# Mutating a minibinder against the E9imm peptide

The target is the E9imm peptide from Streptomyces.

Target sequence: MRPMEMSRAEAAALVQRIMDADYASKDEVDGWLGRLDRALACPSGHVSGLIFWPPERELSADEVVGQALAYRPIPLGGRAESETR

Starting binder sequence: PSLEELLEEAKAEHERLEKIADELTERELRAFKAKVKELRDMAIAQHRRGEISDSLYELIMSNVLEFLLFITENTRLARERARRASGGNNQ

Here is the predicted structure of the unmutated complex.
Amino acid sequence: MRPMEMSRAEAAALVQRIMDADYASKDEVDGWLGRLDRALACPSGHVSGLIFWPPERELSADEVVGQALAYRPIPLGGRAESETR
Amino acid sequence: PSLEELLEEAKAEHERLEKIADELTERELRAFKAKVKELRDMAIAQHRRGEISDSLYELIMSNVLEFLLFITENTRLARERARRASGGNNQ
């Protein structure tokens, strides 16, 4: 049996707590951000970037998780073949 | 500038802002947040290229988080102070 994975709701709750400054220590938040990056299959630092420097507007906690889940690493060689030419 | 120089600059600015925390404005905190972003972006880029160790990267990101928590806490206080100042100077 493997340890449980983080559910979408659990991820959103952690993001919300960071946004609300609802934590006991910096080390706790650091651990949460690492867990979020791993659980959402994101590179290190990706989730924190969405939280603190969103590209266009502030995101809700659920939007942060949704955008993190939509992240896909770009394969070597690209893949623009689905477009016309 | 080097990552160490940017980190030292950000730490010095953080210490300076702490000394005047009761007088900070949202504009000053936003300016500091932009500095923190520059440091973070450079660390990410250099780490991705293999130019700095995992250990140095983790150190810089730990400091970045400390600065972000300071900004979050003090932005609320600066907003409250601005509202009170429009109603009179009570402290």
């Amino acid at each position: 049996m493997r340890p449980m994975e983080m559910s979408r709701a659990e991820a959103a709750a952690l993001v919300q707590r960071i946004m609300d400054a609802d934590y006991a220590s910096k080390d706790e938040v650091d651990g949460w951000l690492g867990r979020l990056d791993r659980a959402l299959a994101c590179p290190s630092g990706h989730v924190s970037g969405l939280i603190f420097w969103p590209p266009e507007r502030e995101l809700s906690a659920d939007e942060v998780v949704g955008q993190a889940l939509a992240y896909r690493p770009i394969p070597l060689g690209g893949r623009a073949e689905s477009e016309t030419r | 500038p080097s990552l160490e120089e940017l980190l030292e600059e950000a730490k010095a600015e953080h210490e300076r802002l702490e000394k005047i925390a009761d007088e900070l404005t949202e504009r000053e905190l936003r300016a500091f947040k932009a500095k923190v972003k520059e440091l973070r972006d450079m660390a990410i880029a250099q780490h991705r290229r293999g130019e700095i160790s995992d250990s140095l990267y983790e150190l810089i990101m730990s400091n970045v988080l400390e600065f972000l928590l300071f900004i979050t806490e003090n932005t609320r206080l600066a907003r409250e102070r601005a509202r009170r100042a429009s109603g009179g100077n009570n402290q």

All structures and effects on binding described here are computed rather than measured.

## Round 1: L56Y and I60V

Together, the binder mutations L56Y and I60V are predicted to boost binding. Both sit in helix 3, and neither position makes steady contact with the target before or after. Farther along that helix, binder R76 and R79 gain salt bridges to target D20 and E58, respectively. The benefit may therefore be indirect, and neither mutation can be credited alone. Both are carried forward into the working design.

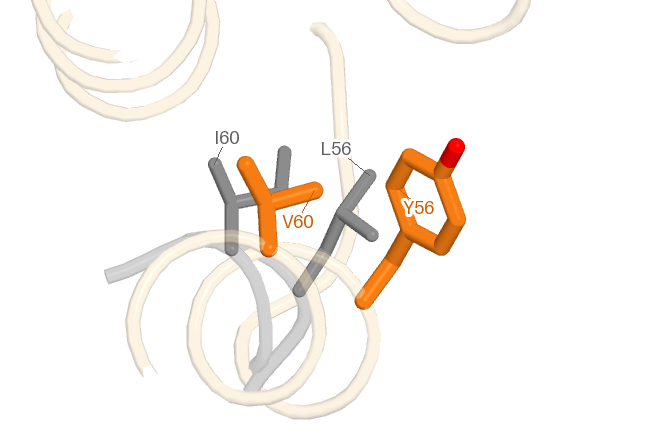
Close-up of L56Y and I60V, with old side chains gray and new ones orange; target residues, blue in close-ups, are too distant to appear here. Each close-up shows one of several predicted models, with close polar atoms joined by dashes; only those that persist from model to model count as bonds in the text.

## Round 2: R79Y

R79Y ranks worse than the working design and is dropped. This helix 3 arginine pairs with target E58, whereas tyrosine finds no lasting partner. The salt bridge from binder R76 to target D20 also disappears. A neutral ring probably cannot replace a long, positively charged side chain beside this acidic loop residue.

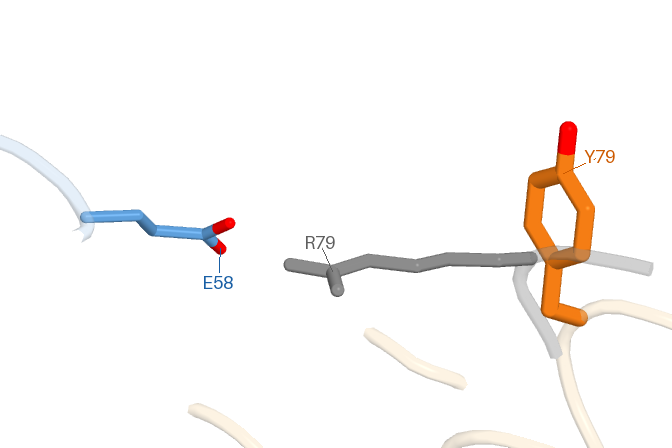
R79Y, shown with target E58.

## Round 3: L65I

With L65I, predicted affinity decreases sharply, so leucine stays. From helix 3, it rests against target K26 and D30, while isoleucine meets target L33 instead. Backbone hydrogen bonds from binder K33 to target W53 and from binder S62 to target K26 are also lost. The two side chains are equal in size, which suggests that branching next to the backbone fits poorly against this target helix.

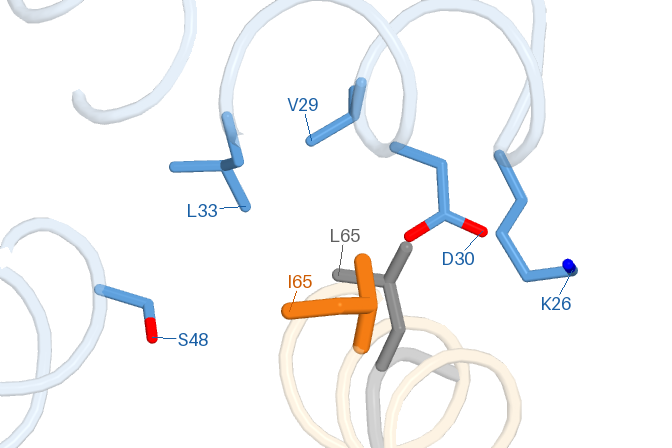
L65I among target K26, V29, D30, L33 and S48.

## Round 4: S62W

S62W leaves predicted binding about the same. In helix 3, serine hydrogen-bonds to target K26 through both its backbone and its side chain. Tryptophan keeps the backbone bond and replaces the other with packing, while binder E66 gains a salt bridge to the same lysine. These changes may roughly cancel. The working design keeps S62.

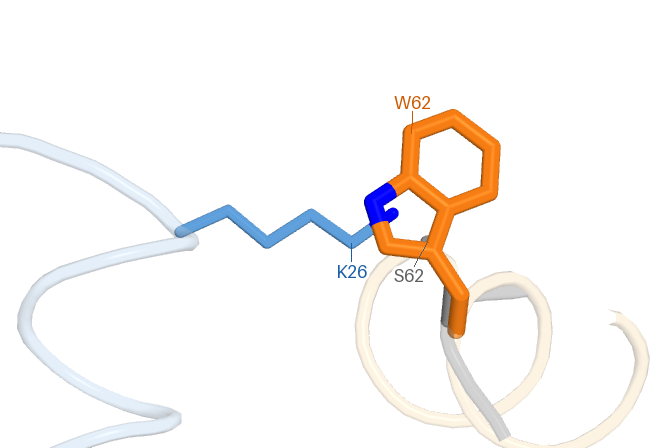
S62W beside target K26.

## Round 5: R40M and T72D

The combination of R40M and T72D ranks far worse and is set aside. In helix 2, methionine preserves the packing against target W53 but loses arginine's hydrogen bonds to target S48 and the G45 backbone. In helix 3, aspartate gives up threonine's contact with target M19 and only grazes target F52. Binder R76 also loses its hold on target D20. Lost hydrogen bonds or a charge near nonpolar residues could be responsible, but the two mutations cannot be separated.

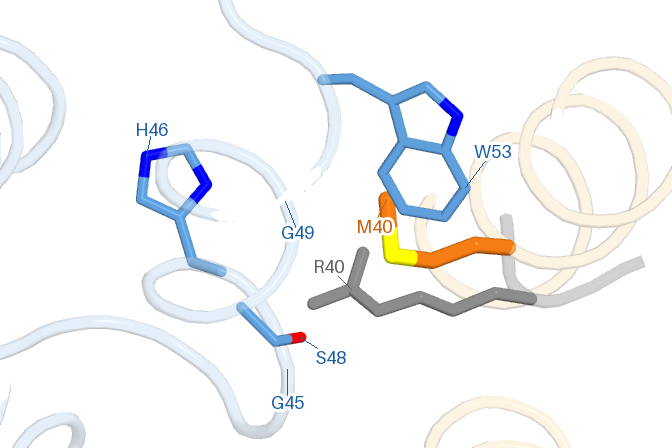
R40M with target G45, H46, S48, G49 and W53.

## Round 6: E73K

Predicted affinity increases with E73K, which joins the working design. The helix 3 glutamate only brushes target A21 and Y23, and lysine has no stable contact, so direct interactions do not explain the gain. One possibility is that a positive charge suits the neighborhood of target D20 better than a negative one.

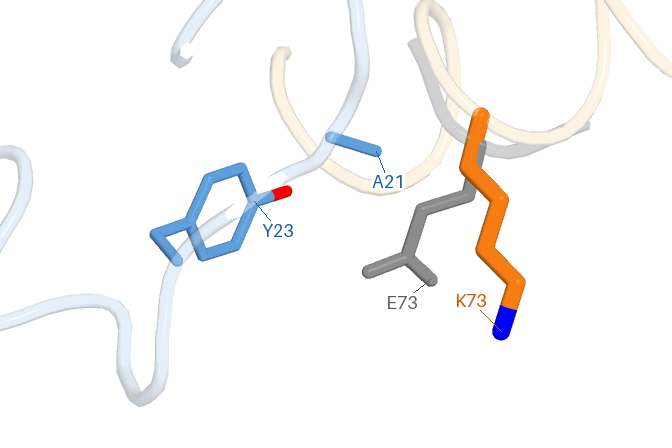
E73K near target A21 and Y23.

## Round 7: E66D

E66D ranks about level with the working design and is not adopted. Glutamate at this helix 3 position scarcely reaches target K26, while the shorter aspartate packs against it and forms a salt bridge. Surface salt bridges often yield little once the cost of displacing water is paid, which may be the case here.

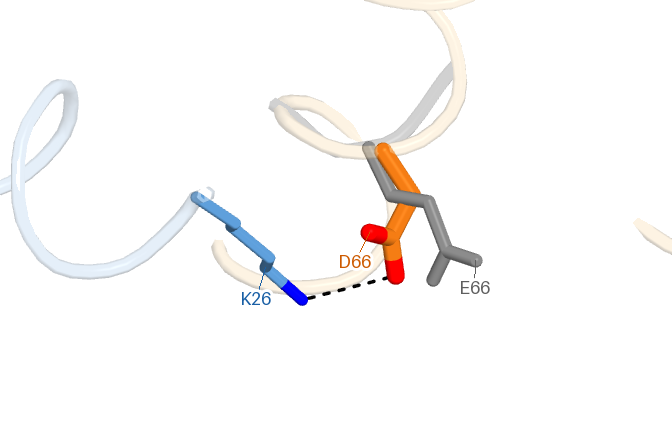
E66D next to target K26.

## Round 8: V36I and R79P

V36I with R79P is predicted to diminish binding greatly, and neither is kept. In helix 2, isoleucine lies against target W53 just as valine does. In helix 3, proline removes the salt bridge to target E58 and, lacking a backbone NH, may also disturb the helix. Round 2 makes position 79 the likelier cause, although a cost from the larger isoleucine cannot be excluded.

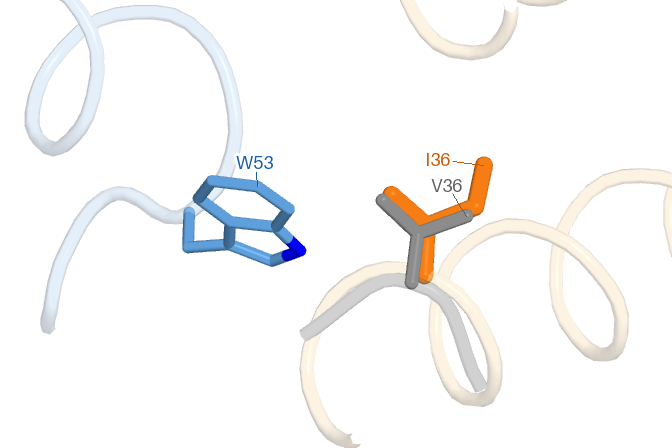
V36I alongside target W53.

## Round 9: R76E

R76E ranks far worse, so arginine remains. From helix 3, it lies against target D20 and hydrogen-bonds to that residue's backbone. Glutamate holds no steady contact. It cannot donate the same hydrogen bond, and its negative charge is probably repelled by the target aspartate.

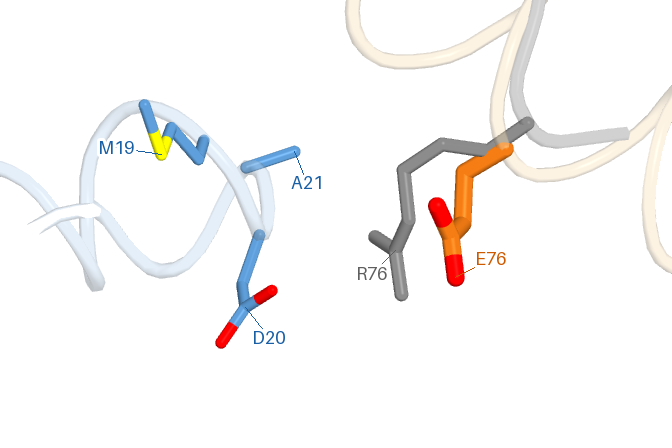
R76E with target M19, D20 and A21.

## Round 10: L68W

L68W causes a large decrease in predicted affinity and is rejected. Leucine in helix 3 nestles against target F52 and W53. With tryptophan, the binder cannot be placed reliably on the target, so its new contacts are unknown. The bulky indole plausibly has too little room beside the target's aromatic rings.

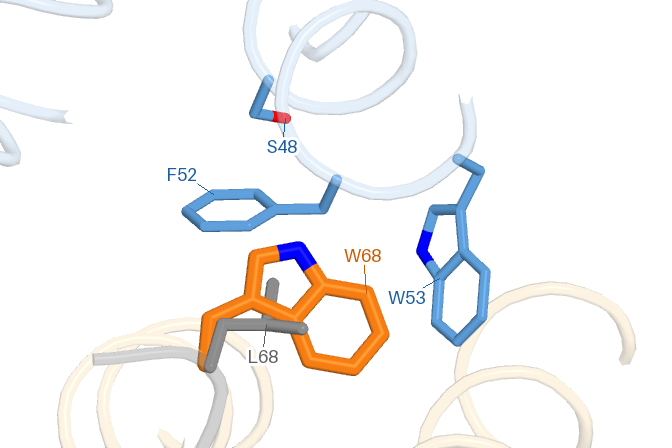
L68W with target S48, F52 and W53.

## Round 11: L65K and L69I

Pairing L65K with L69I gives a design that ranks far worse, and both helix 3 leucines are retained. Binder L65 normally contacts target K26 and D30, and binder L69 covers target Y23, K26 and V29. The variant yields no dependable model of the complex. Adding a charge while changing a neighbor's shape may disrupt this packing, though each mutation's share is unknown.

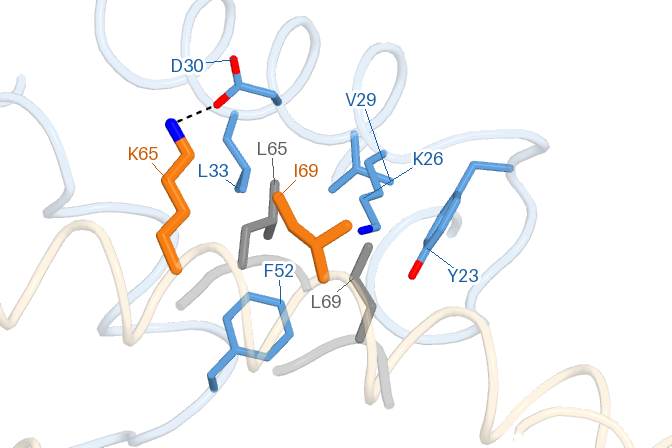
L65K and L69I amid target Y23, K26, V29, D30, L33 and F52.

## Round 12: K37Y

K37Y is predicted to diminish binding strongly and is discarded. Like lysine, tyrosine at this helix 2 position leans on target W53, and it adds a hydrogen bond to the backbone of target F52. However, binder K33 stops packing against both aromatics, and binder V36 loses target W53. The new ring appears to make its contacts at its neighbors' expense.

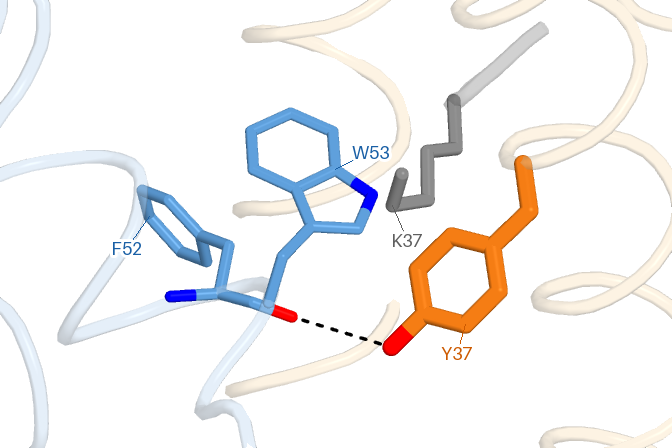
K37Y beside target F52 and W53.

## Round 13: R40D

R40D is predicted to boost binding greatly and enters the working design. The helix 2 arginine contacts target W53 and hydrogen-bonds to the backbone of target G45. Aspartate keeps the packing and hydrogen-bonds to W53 itself, presumably at the indole NH. Binder L65 and L69 now reach target F52, and binder K73 meets target A21, although binder K33 no longer packs against F52. The shorter side chain may let helix 3 settle more snugly.

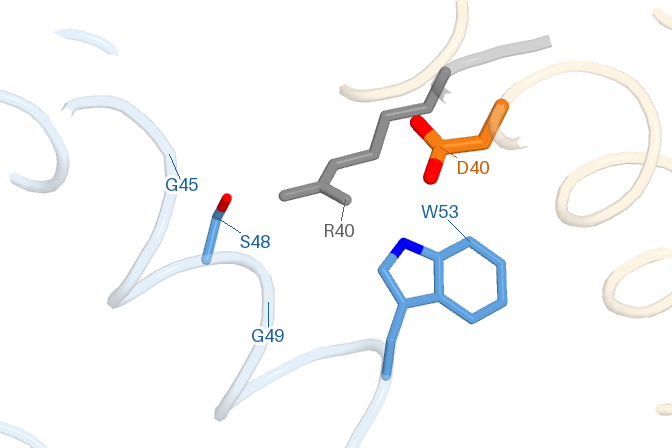
R40D with target G45, S48, G49 and W53.

## Round 14: D40Y and L65V

With D40Y and L65V, predicted affinity decreases steeply, and the pair is dropped. Tyrosine packs against target G45, G49 and W53, but trades the hydrogen bond to W53 for bonds to the glycine backbones. Valine retains target L33 while losing target K26, D30 and F52, and the binder shifts on the target. Valine branches next to the backbone, as isoleucine does in round 3, so it may fit poorly, but either mutation could contribute.

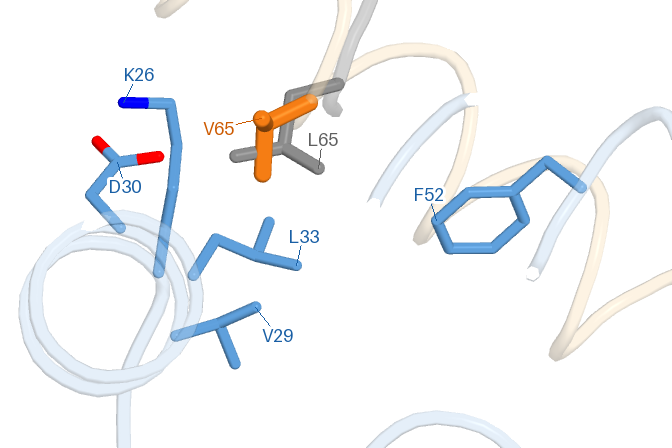
L65V among target K26, V29, D30, L33 and F52.

## Round 15: K33I and R79P

K33I combined with R79P ranks far worse, leaving the working design unchanged. In helix 2, isoleucine still touches target W53 but cannot make lysine's hydrogen bond to the backbone of target F52. Proline again removes the salt bridge to target E58. Both pairs containing R79P fare badly, which casts suspicion on proline without isolating its effect.

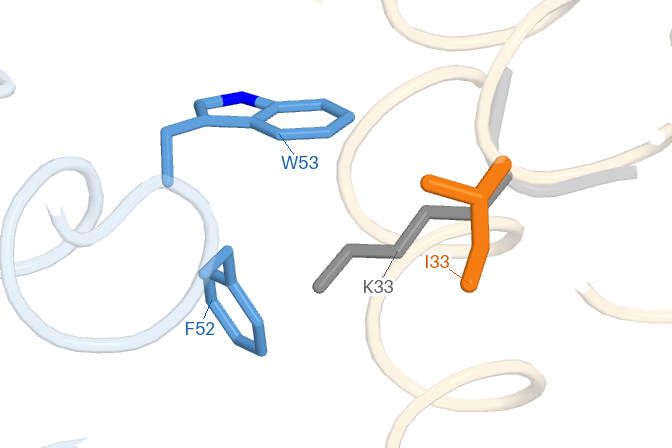
K33I near target F52 and W53.

## Round 16: V36N

V36N is predicted to diminish binding, so valine is kept. It sits against target W53, which asparagine hardly touches. Binder L65 and L69 also lose contact with target F52. A polar amide is probably a poorer partner for the indole ring than valine's methyl groups.

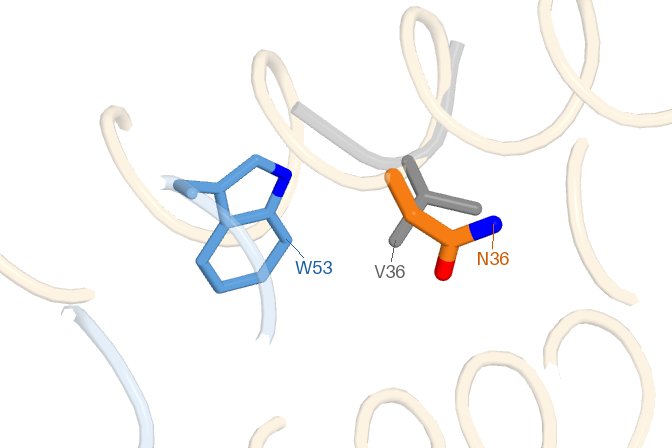
V36N next to target W53.

## Round 17: Y57Q and L69W

Y57Q and L69W, both in helix 3, bring a large decrease in predicted affinity and are not carried forward. Glutamine loses only tyrosine's glancing contact with target R85. Leucine spans target Y23, K26, V29 and F52, whereas tryptophan keeps just Y23. This points to a poor fit at position 69, though Y57Q is not tested alone.

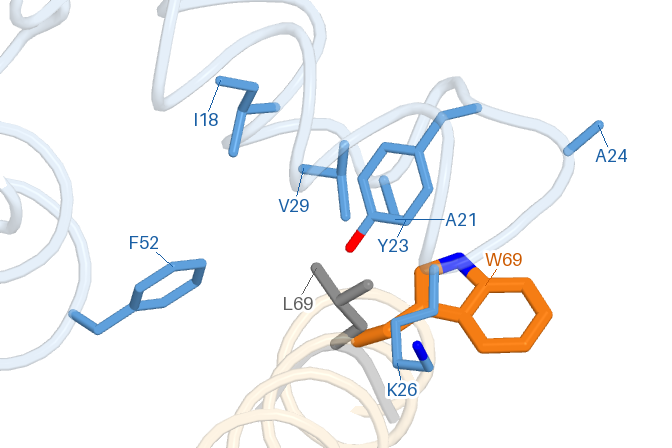
L69W with target I18, A21, Y23, A24, K26, V29 and F52.

## Round 18: L69I

On its own, L69I ranks far worse, and leucine stays. Isoleucine still meets target Y23 and F52 but loses target K26 and V29, and the backbone hydrogen bond from binder S62 to target K26 disappears. As at position 65, a nonpolar side chain of equal size seems insufficient without leucine's shape.

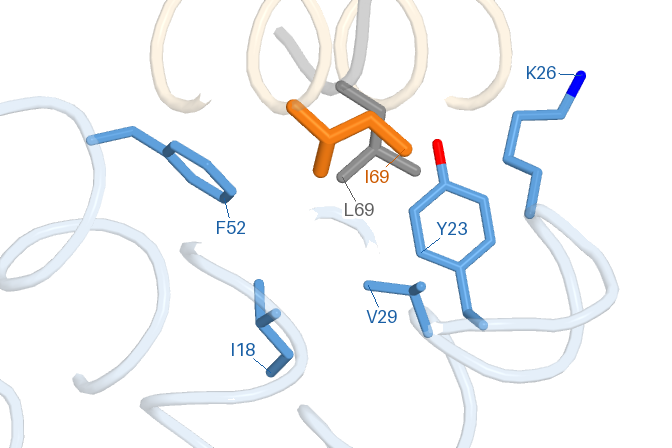
L69I among target I18, Y23, K26, V29 and F52.

## Round 19: L68R

L68R is predicted to diminish binding severely and is rejected. Leucine's packing against target F52 and W53 gives way to a complex too uncertain to interpret. Taken with L68W, this suggests that the site suits a moderately sized nonpolar residue and tolerates larger ones poorly, whether aromatic or charged.

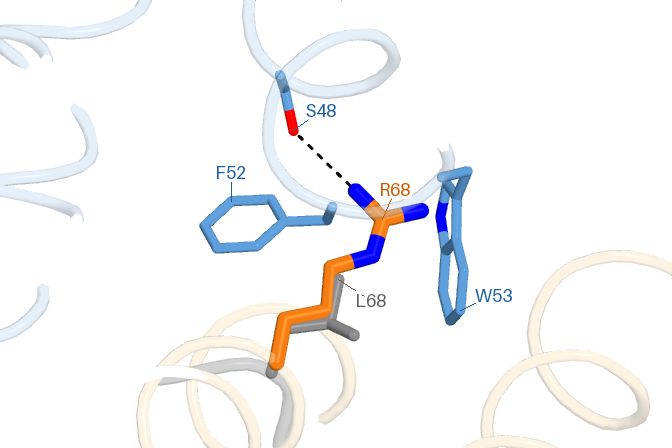
L68R beside target S48, F52 and W53.

## The design with L56Y, I60V, E73K and R40D

The best design overall carries these four mutations and ranks far better than the start, with a confidently predicted interface.

Final binder sequence: PSLEELLEEAKAEHERLEKIADELTERELRAFKAKVKELDDMAIAQHRRGEISDSYYELVMSNVLEFLLFITKNTRLARERARRASGGNNQ

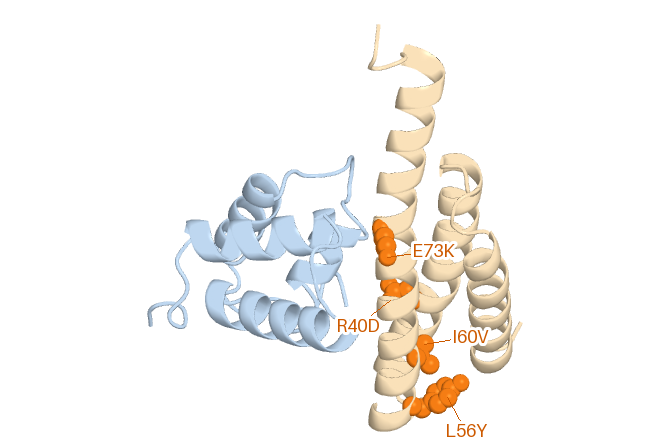
The whole final complex, with the target pale blue, the binder pale orange and side chains that differ from the start as orange spheres.

## What this target wants from a binder

The predictions favor close packing around target F52 and W53. Binder helix 2 surrounds W53 with K33, V36, K37 and D40. Here valine is preferred to asparagine at 36, lysine to tyrosine at 37, and a short hydrogen-bond acceptor, aspartate, to arginine at 40. On helix 3, leucine is favored at 68, against both aromatics, and at 65 and 69, which link F52 to the target helix bearing K26.

Beyond this core, the predictions favor positive charge on the binder: R76 for target D20, R79 for target E58, and lysine at 73. Binder positions 62 and 66 tolerate the substitutions tried, while Y56 and V60 help as a pair without steady target contact.

The changes to avoid, by these predictions, are branching next to the backbone at 65 or 69, large side chains at 68, replacing the arginine at 76 or 79, and probably proline within helix 3.